# Mutating a minibinder against GreA

The target was the bacterial transcription elongation factor GreA.

Target sequence: MRIMAKKQISKSGAAKLREELDYLVTVRRAEMAQKLKEARAQGDLSENAEYDEAKNEQAIMEAQIMEIQYTLDNSEIVDDNASIDEVGLGSTIKIKNFRTGKIETLQIVSSNEANFKEGKISDESPIGKGAMKKKVGDNFLIEAPAGELKFEILEISK

Starting binder sequence: GLKNLSPRDRRLRRYFRRVLQAAKYQLLLVPVSQAKAAGNEGEEALKKVIDEVESPDLKKYLESKLEKFREYVKGMIAMGQ

The two are predicted to dock like this:
């Protein structure tokens, strides 16, 4: 079966992407176009190097625009989870690792908001996927190359 | 042998184990698209510890653990796809 669920992003994540897209399209694109025009108009060897750098910057920016637009066009926007009954996008969870006994607090976010060093993990990470839709007291298993890892949901908050 | 390590090398072995555990845990926190970069980061941290080790026997032992970490990263990527 080839049913592909549309990727989900949070309402706040989508709003952030739209703000970034608007900035790139309405401000940065015009700035880069002007920068290229000025570099080209001068026409010497140092101007050619500056033109090449600006053109590379423009390519990076246009790739960013395309990526953001693709994400917005191909993702389902869902409200952040307001309920603490089960883990969802936007949930903050406290989990216990049964192998180590370590307890850690993490927030489940969409991939564009993920920063594991700030405790924000993607719903597509192994722990994020395993915890999704679990309730306080539930265990979940993650398969790793060396075997299964077991975690318990101790708390859910927003 | 590993039985007669200096106090410095014993501390480095213990530190290596902590870095290894942290690096493996990090792979549970990132999506598959970031697993290779996270693995490279862990590998570099482990290599730096190995470079500080004085005992050749301990270096060889830790290098084998580094290779197992590389296999772990490949497995995590394969399982997440």
């Amino acid at each position: 079966m080839r049913i592909m669920a549309k990727k989900q992003i949070s309402k706040s994540g989508a709003a952030k992407l739209r703000e970034e897209l608007d900035y790139l399209v309405t401000v940065r694109r015009a700035e880069m176009a002007q920068k290229l025009k000025e570099a080209r108009a001068q026409g010497d060897l140092s101007e050619n190097a500056e033109y090449d750098e600006a053109k590379n910057e423009q390519a990076i920016m246009e790739a960013q625009i395309m990526e953001i637009q693709y994400t917005l066009d191909n993702s389902e926007i869902v409200d952040d989870n307001a309920s603490i009954d089960e883990v969802g996008l936007g949930s903050t969870i406290k989990i216990k690792n049964f192998r180590t006994g370590k307890i850690e607090t993490l927030q489940i976010v969409s991939s564009n908001e993920a920063n594991f060093k700030e405790g924000k993990i993607s719903d597509e990470s192994p722990i994020g996927k395993g915890a999704m839709k679990k309730k306080v007291g539930d265990n979940f298993l993650i398969e790793a190359p060396a075997g299964e890892l077991k975690f318990e949901i101790l708390e859910i908050s927003k | 042998g590993l039985k007669n390590l200096s106090p410095r090398d014993r501390r480095l072995r213990r530190y290596f184990r902590r870095v290894l555990q942290a690096a493996k845990y990090q792979l549970l926190l990132v999506p598959v698209s970031q697993a290779k970069a996270a693995g490279n980061e862990g590998e570099e941290a482990l290599k730096k510890v190995i470079d500080e080790v004085e005992s050749p026997d301990l270096k060889k032992y830790l290098e084998s653990k580094l290779e197992k970490f590389r296999e772990y990263v490949k497995g995590m990527i394969a399982m997440g796809q």

All structures and changes in binding described here were predicted by computation, and none was measured.

## Step 1: tyrosine 25 to leucine

The starting design served as the first template. Its Tyr25, in helix 1, hydrogen-bonded to the target's Glu104 and packed against both that residue and Ile127. Mutating it to leucine was predicted to be very harmful.

The variant had no reliable binding pose. Leucine lacks both the flat ring and the hydroxyl, and may have been unable to cover the same surface.

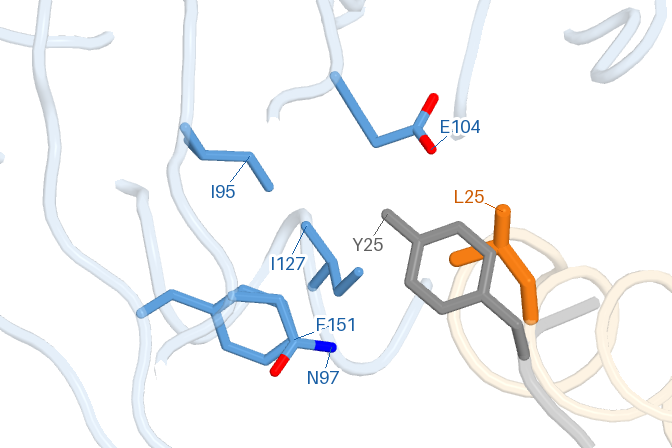
Tyrosine 25 to leucine near the target's Glu104 and Ile127, with the old side chain gray, the new one orange and target residues blue. Throughout, dashed lines are the polar contacts of just the one model drawn; the discussion ignores those that don't recur across predictions.

## Step 2: glutamine 26 to methionine, leucine 27 to isoleucine, leucine 28 to glutamate

In helix 1, Gln26 rested on the target's Phe116 and Leu27 grazed its Pro126. Leu28 packed against the target's Ile127 and Leu149 and shared a backbone hydrogen bond with Ile127. The calculation strongly disfavored the triple mutation.

The complex could not be modelled with confidence. Glu28 was the likeliest culprit, since burying a charge among hydrophobic side chains is costly, but it was not tested alone.

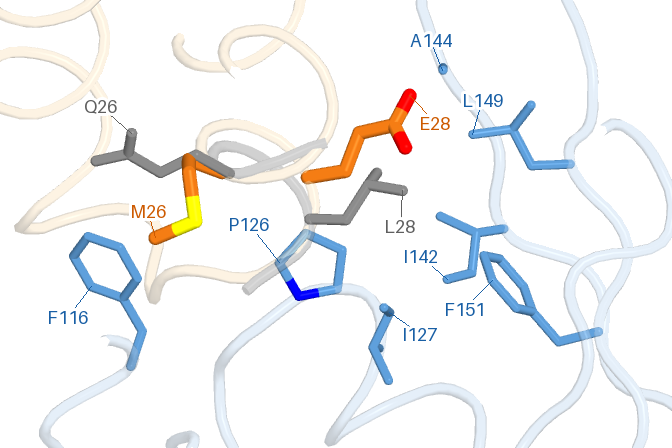
Leucine 28 to glutamate and glutamine 26 to methionine, overlaid on the template's pose near the target's Phe116, Ile127 and Leu149.

## Step 3: valine 32 to glycine

The binder's Val32, in helix 2, had no consistent contact with the target. Its mutation to glycine was predicted to be harmless but brought no gain, so the template stayed.

Gly32 only brushed the target's Glu124. The valine side chain had apparently contributed little.

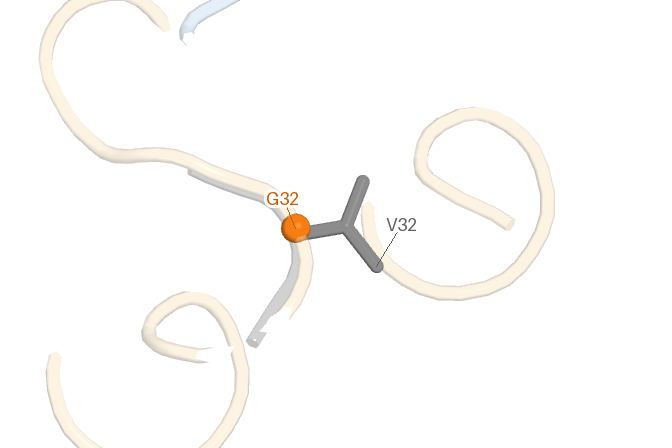
Valine 32 to glycine, with no target residue near enough to be drawn.

## Step 4: leucine 29 to methionine, valine 30 to alanine, tyrosine 72 to leucine

The binder's Leu29, in helix 1, and Val30, in the following loop, both leaned on the target's Phe116, with Leu29 also reaching Ile121. From helix 3, Tyr72 covered the target's Ala144 and Pro145. This variant was far inferior by the score.

No dependable pose emerged. Two side chains shrank and one became more flexible, which may have loosened two patches at once.

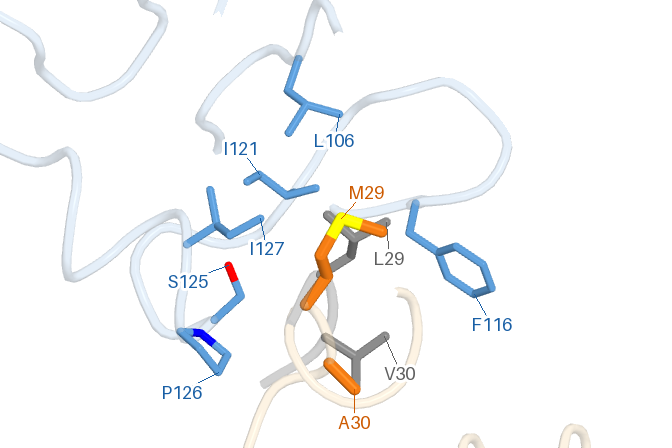
Leucine 29 to methionine and valine 30 to alanine, superposed on the template's pose beside the target's Phe116 and Ile121.

## Step 5: glutamine 26 to methionine, leucine 29 to phenylalanine

The binder's Gln26 and Leu29 both touched the target's Phe116, and Leu29 also met Ile121. The calculation disfavored mutating them to methionine and phenylalanine.

The binder's placement became uncertain. A rigid ring may have fitted poorly in the space leucine had filled, although Met26 could also have been responsible.

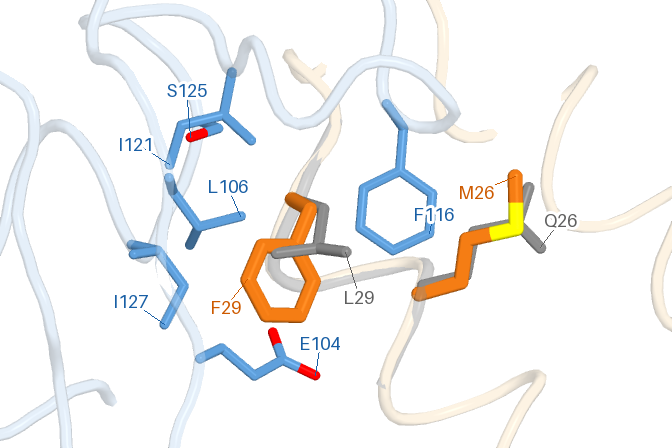
Leucine 29 to phenylalanine and glutamine 26 to methionine near the target's Phe116 and Ile121.

## Step 6: tyrosine 25 to isoleucine, leucine 29 to aspartate

One helical turn apart, the binder's Tyr25 contacted the target's Glu104 and Ile127, while Leu29 contacted its Phe116 and Ile121. A large loss in predicted binding followed this pair of mutations.

There was no trustworthy pose to inspect. Position 25 again lost its ring, and Asp29 brought a charge to a nonpolar patch; either might have been enough.

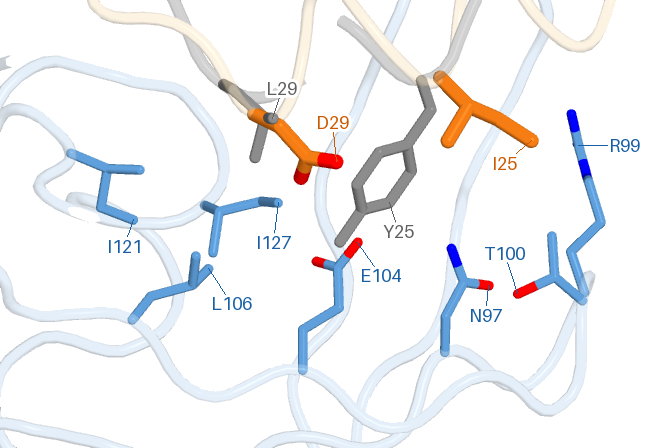
Tyrosine 25 to isoleucine and leucine 29 to aspartate beside the target's Glu104, Ile121 and Ile127.

## Step 7: tyrosine 25 to phenylalanine, lysine 36 to glutamine

The binder's Tyr25 lay against the target's Glu104 and Ile127, hydrogen-bonding to the former, whereas Lys36, in helix 2, had no lasting contact. Together the mutations were predicted to be helpful, and the variant became the template.

Phe25 gave up the hydrogen bond, kept both packing partners and added the target's Phe151. Gln36 stayed clear of the target. The binder's Leu29 traded Phe116 for Leu106, and its Pro31 lost touch with Ser122. Taken with step 1, this suggested that the ring mattered more than the hydroxyl, though Gln36 may have shared in the gain.

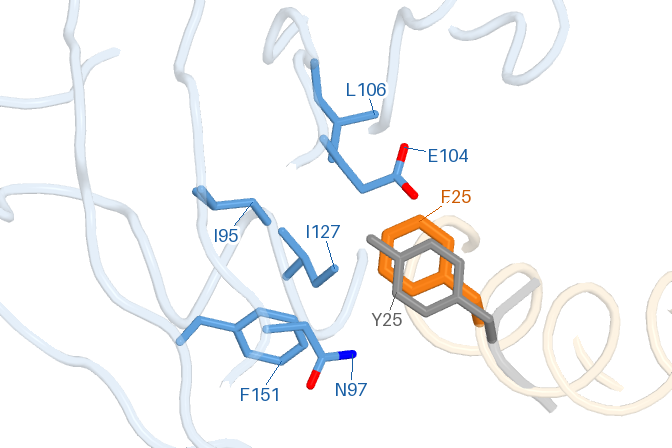
Tyrosine 25 to phenylalanine among the target's Glu104, Ile127 and Phe151.

## Step 8: proline 31 to lysine, methionine 76 to tryptophan

The binder's Pro31, in the loop after helix 1, sat against the target's Glu124. Met76, in helix 3, lay on the target's Ala144 and Pro145. By the score, the double mutant was much inferior to the template.

It found no convincing pose. Losing proline may have relaxed the loop, and tryptophan may have crowded its site, but this step could not separate the two.

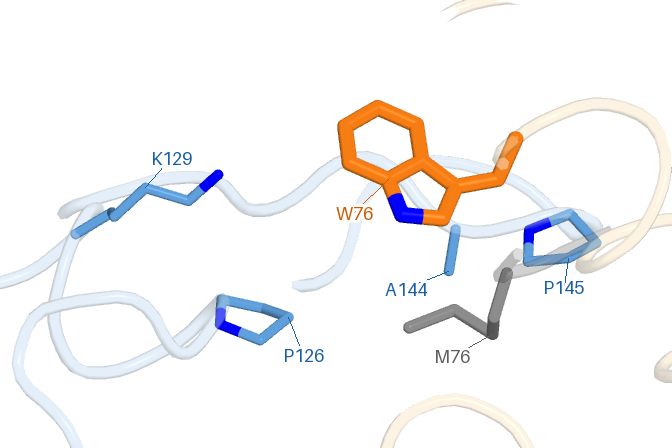
Methionine 76 to tryptophan, placed on the template's pose near the target's Ala144 and Pro145.

## Step 9: glutamine 21 to tyrosine, glutamine 26 to valine, leucine 27 to valine

Along helix 1, Gln21 skimmed the target's Thr100 and Lys102, Gln26 packed on its Phe116, and Leu27 grazed its Pro126. The calculation neither favored nor disfavored these mutations, and they were not kept.

Tyr21 packed more fully on Thr100 and Lys102, while the valines preserved their predecessors' contacts. Elsewhere in the binder, Leu29 and Val30 gained packing on Phe116 and Met76 reached Pro126, but Tyr72 lost Ala144. These positions seemed tolerant, and extra contact did not guarantee better predicted binding.

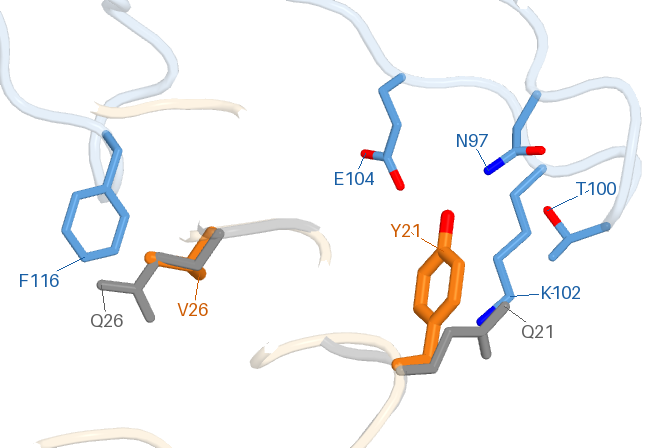
Glutamine 21 to tyrosine and glutamine 26 to valine near the target's Thr100, Lys102 and Phe116.

## Step 10: tyrosine 72 to valine, methionine 76 to glutamate

The binder's Tyr72 and Met76 jointly covered the target's Ala144 and Pro145. Mutating them to valine and glutamate was predicted to do great harm.

The model no longer placed the binder reliably. Alanine and proline offer a nonpolar surface, which a short valine and a charged glutamate probably covered poorly.

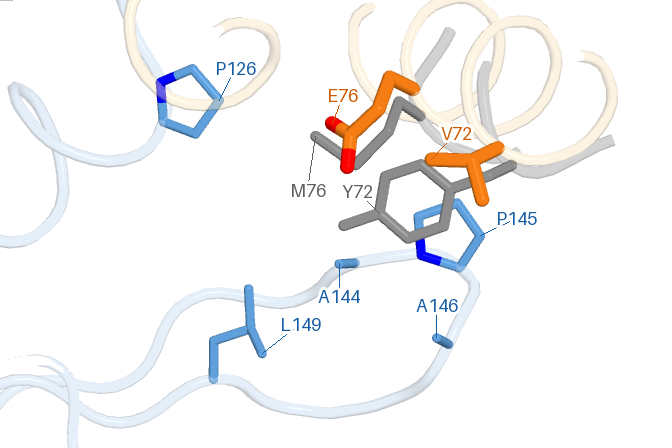
Tyrosine 72 to valine and methionine 76 to glutamate facing the target's Ala144 and Pro145.

## Step 11: proline 31 to lysine

The binder's Pro31, which packed against the target's Glu124, was now mutated on its own. The calculation heavily disfavored lysine.

No credible pose remained, even though lysine might in principle pair with glutamate. Proline restricts the backbone and may have held the loop in shape. This mutation was enough to account for step 8, leaving the effect of Trp76 unknown.

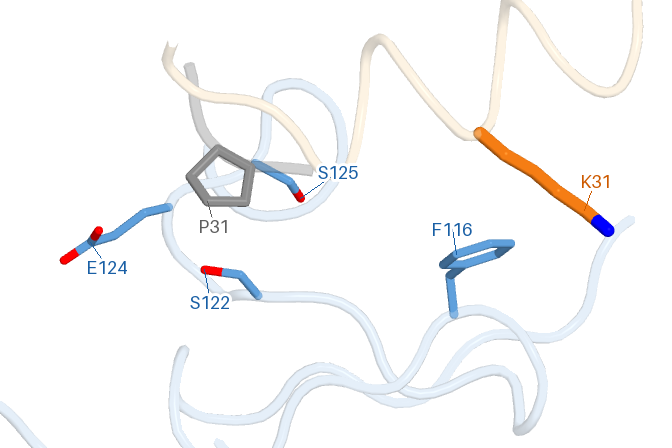
Proline 31 to lysine, overlaid on the template's pose near the target's Ser122 and Glu124.

## Step 12: glutamine 21 to serine

The binder's Gln21 made only glancing contact with the target's Thr100 and Lys102. Serine was about equal by the score, and the template was retained.

Ser21 made no regular contact, while the binder's Leu29 regained the target's Phe116. With both larger and smaller residues accommodated, position 21 appeared to matter little.

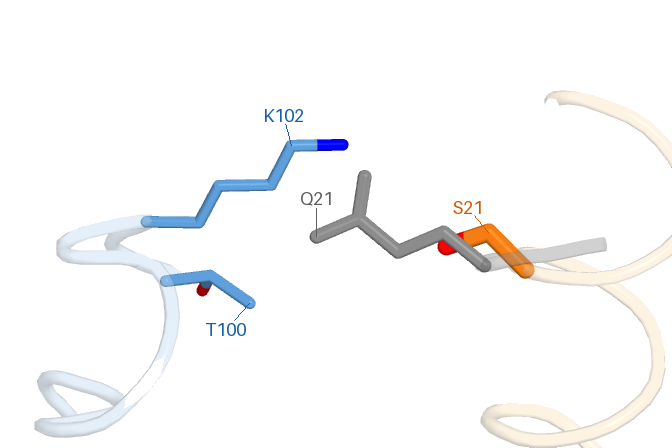
Glutamine 21 to serine near the target's Thr100 and Lys102.

## Step 13: leucine 29 to histidine, tyrosine 72 to phenylalanine

In the template, Leu29 nestled against the target's Leu106 and Ile121, and Tyr72 against its Ala144 and Pro145. The two mutations were predicted to be severely harmful.

The binding geometry was left in doubt. Phe72 lost only a hydroxyl, so suspicion fell on the polar histidine ring in an aliphatic site, although neither mutation was isolated.

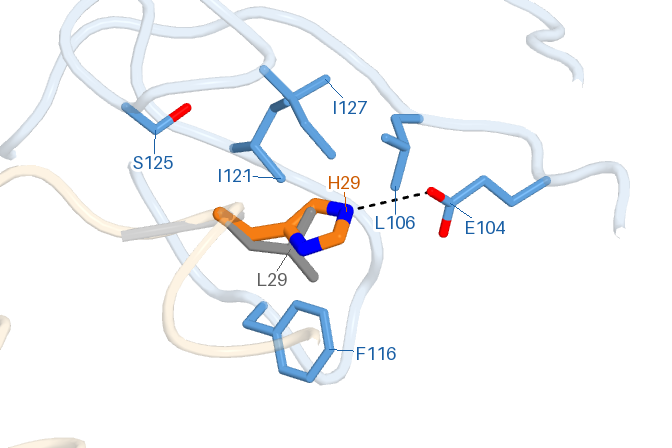
Leucine 29 to histidine beside the target's Leu106 and Ile121.

## Step 14: glutamine 26 to leucine, proline 31 to lysine, glutamate 41 to histidine

The binder's Gln26 touched the target's Phe116 and Pro31 touched its Glu124, while Glu41, in helix 2, had no persistent partner. The variant fell far below the template by the score.

Its pose was unreliable. Lys31 had done similar damage alone, so little could be inferred about the other two mutations.

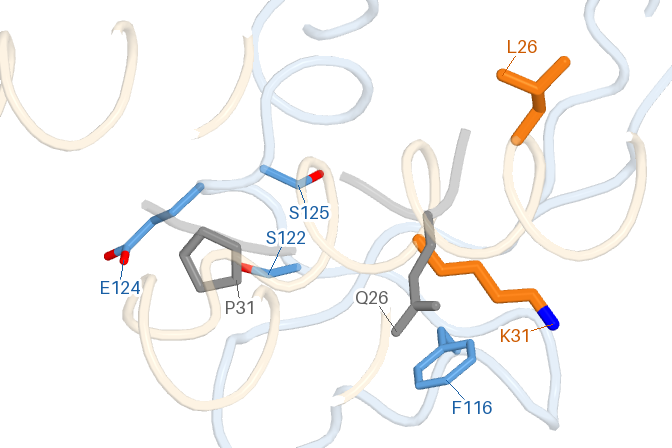
Glutamine 26 to leucine and proline 31 to lysine, superposed on the template's pose near the target's Phe116 and Glu124.

## Step 15: alanine 35 to methionine

The binder's Ala35, in helix 2, made no sustained contact with the target. The calculation strongly favored methionine, and this variant became the template.

Met35 reached the target's Pro126, and the binder's Leu28 now packed on that proline too. The long, nonpolar side chain probably bridged a gap that alanine could not, extending the hydrophobic patch around Leu28.

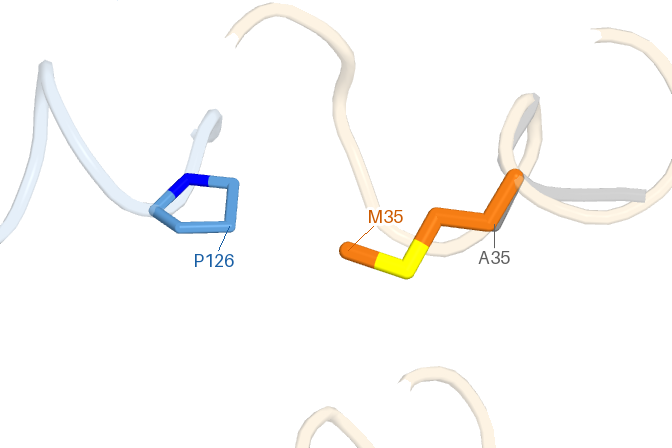
Alanine 35 to methionine next to the target's Pro126.

## Step 16: glutamine 26 to asparagine, alanine 38 to valine, methionine 79 to arginine

The binder's Gln26 rested on the target's Phe116, and Ala38, in helix 2, had no stable contact. Met79, in helix 3, lay along the target's Glu143, Ala144 and Pro145. The triple mutant was superior by the score and was adopted.

Asn26 kept its contact with Phe116, and Val38 added another. Arg79 preserved methionine's packing partners, and its charge may have suited Glu143, though no salt bridge appeared there. Better coverage of Phe116 was a plausible explanation, but no single mutation could be credited.

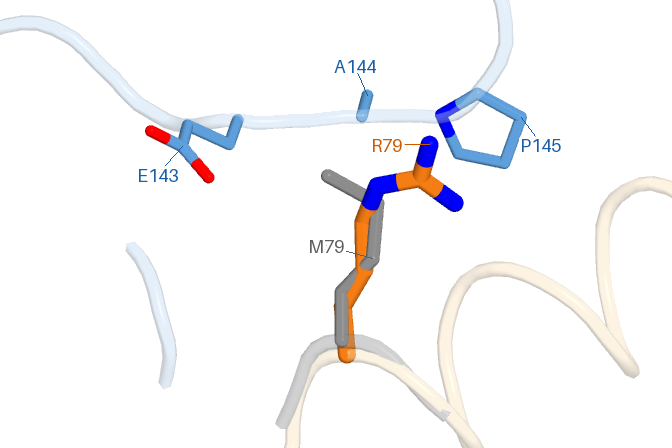
Methionine 79 to arginine alongside the target's Glu143, Ala144 and Pro145.

## What the predictions favored against GreA

The best design came from step 16 and carried Phe25, Asn26, Met35, Gln36, Val38 and Arg79. It was far superior to the start by the score, with a confidently modelled interface.

Final binder sequence: GLKNLSPRDRRLRRYFRRVLQAAKFNLLLVPVSQMQAVGNEGEEALKKVIDEVESPDLKKYLESKLEKFREYVKGMIARGQ

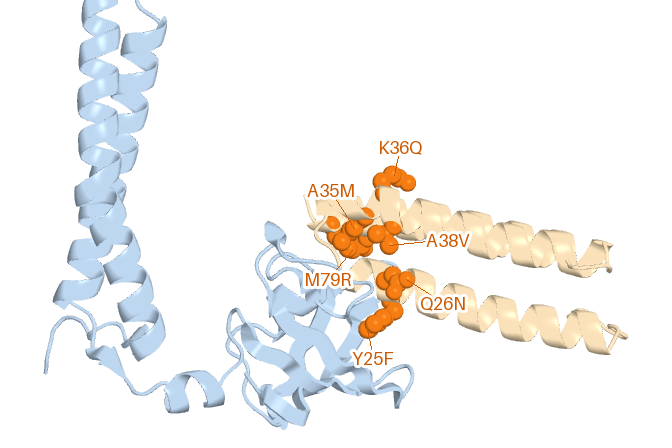
The final complex, with the target pale blue, the binder pale orange and side chains that differ from the start as orange spheres.

The predictions favored a hydrophobic core on the binder's helix 1. Position 25 suited an aromatic ring against the target's Glu104, Ile127 and Phe151. Leu28 packed on the target's Pro126, Ile127, Ile142, Leu149 and Phe151 and kept its backbone hydrogen bond to Ile127, while Leu29 met Leu106, Phe116 and Ile121. The binder's Pro31 was worth preserving beside Glu124.

Around that core, the clearest single gain was a long nonpolar side chain at binder position 35, reaching the target's Pro126. The binder's Asn26, Val30 and Val38 gathered around Phe116, and its Glu41 formed a salt bridge with Lys117 in the final model. On helix 3, the favored designs covered the target's Ala144 and Pro145 with Tyr72, Met76 and a long side chain at 79. Binder positions 21, 26, 27 and 32 accepted at least some substitutions.

The predictions argued against leucine at binder position 25 and lysine at 31. Every variant that altered Leu28, Leu29, Tyr72 or Met76 was also disfavored, though always with other mutations present, so the cautious course was to keep these residues and avoid bringing charge onto the nonpolar surfaces they covered.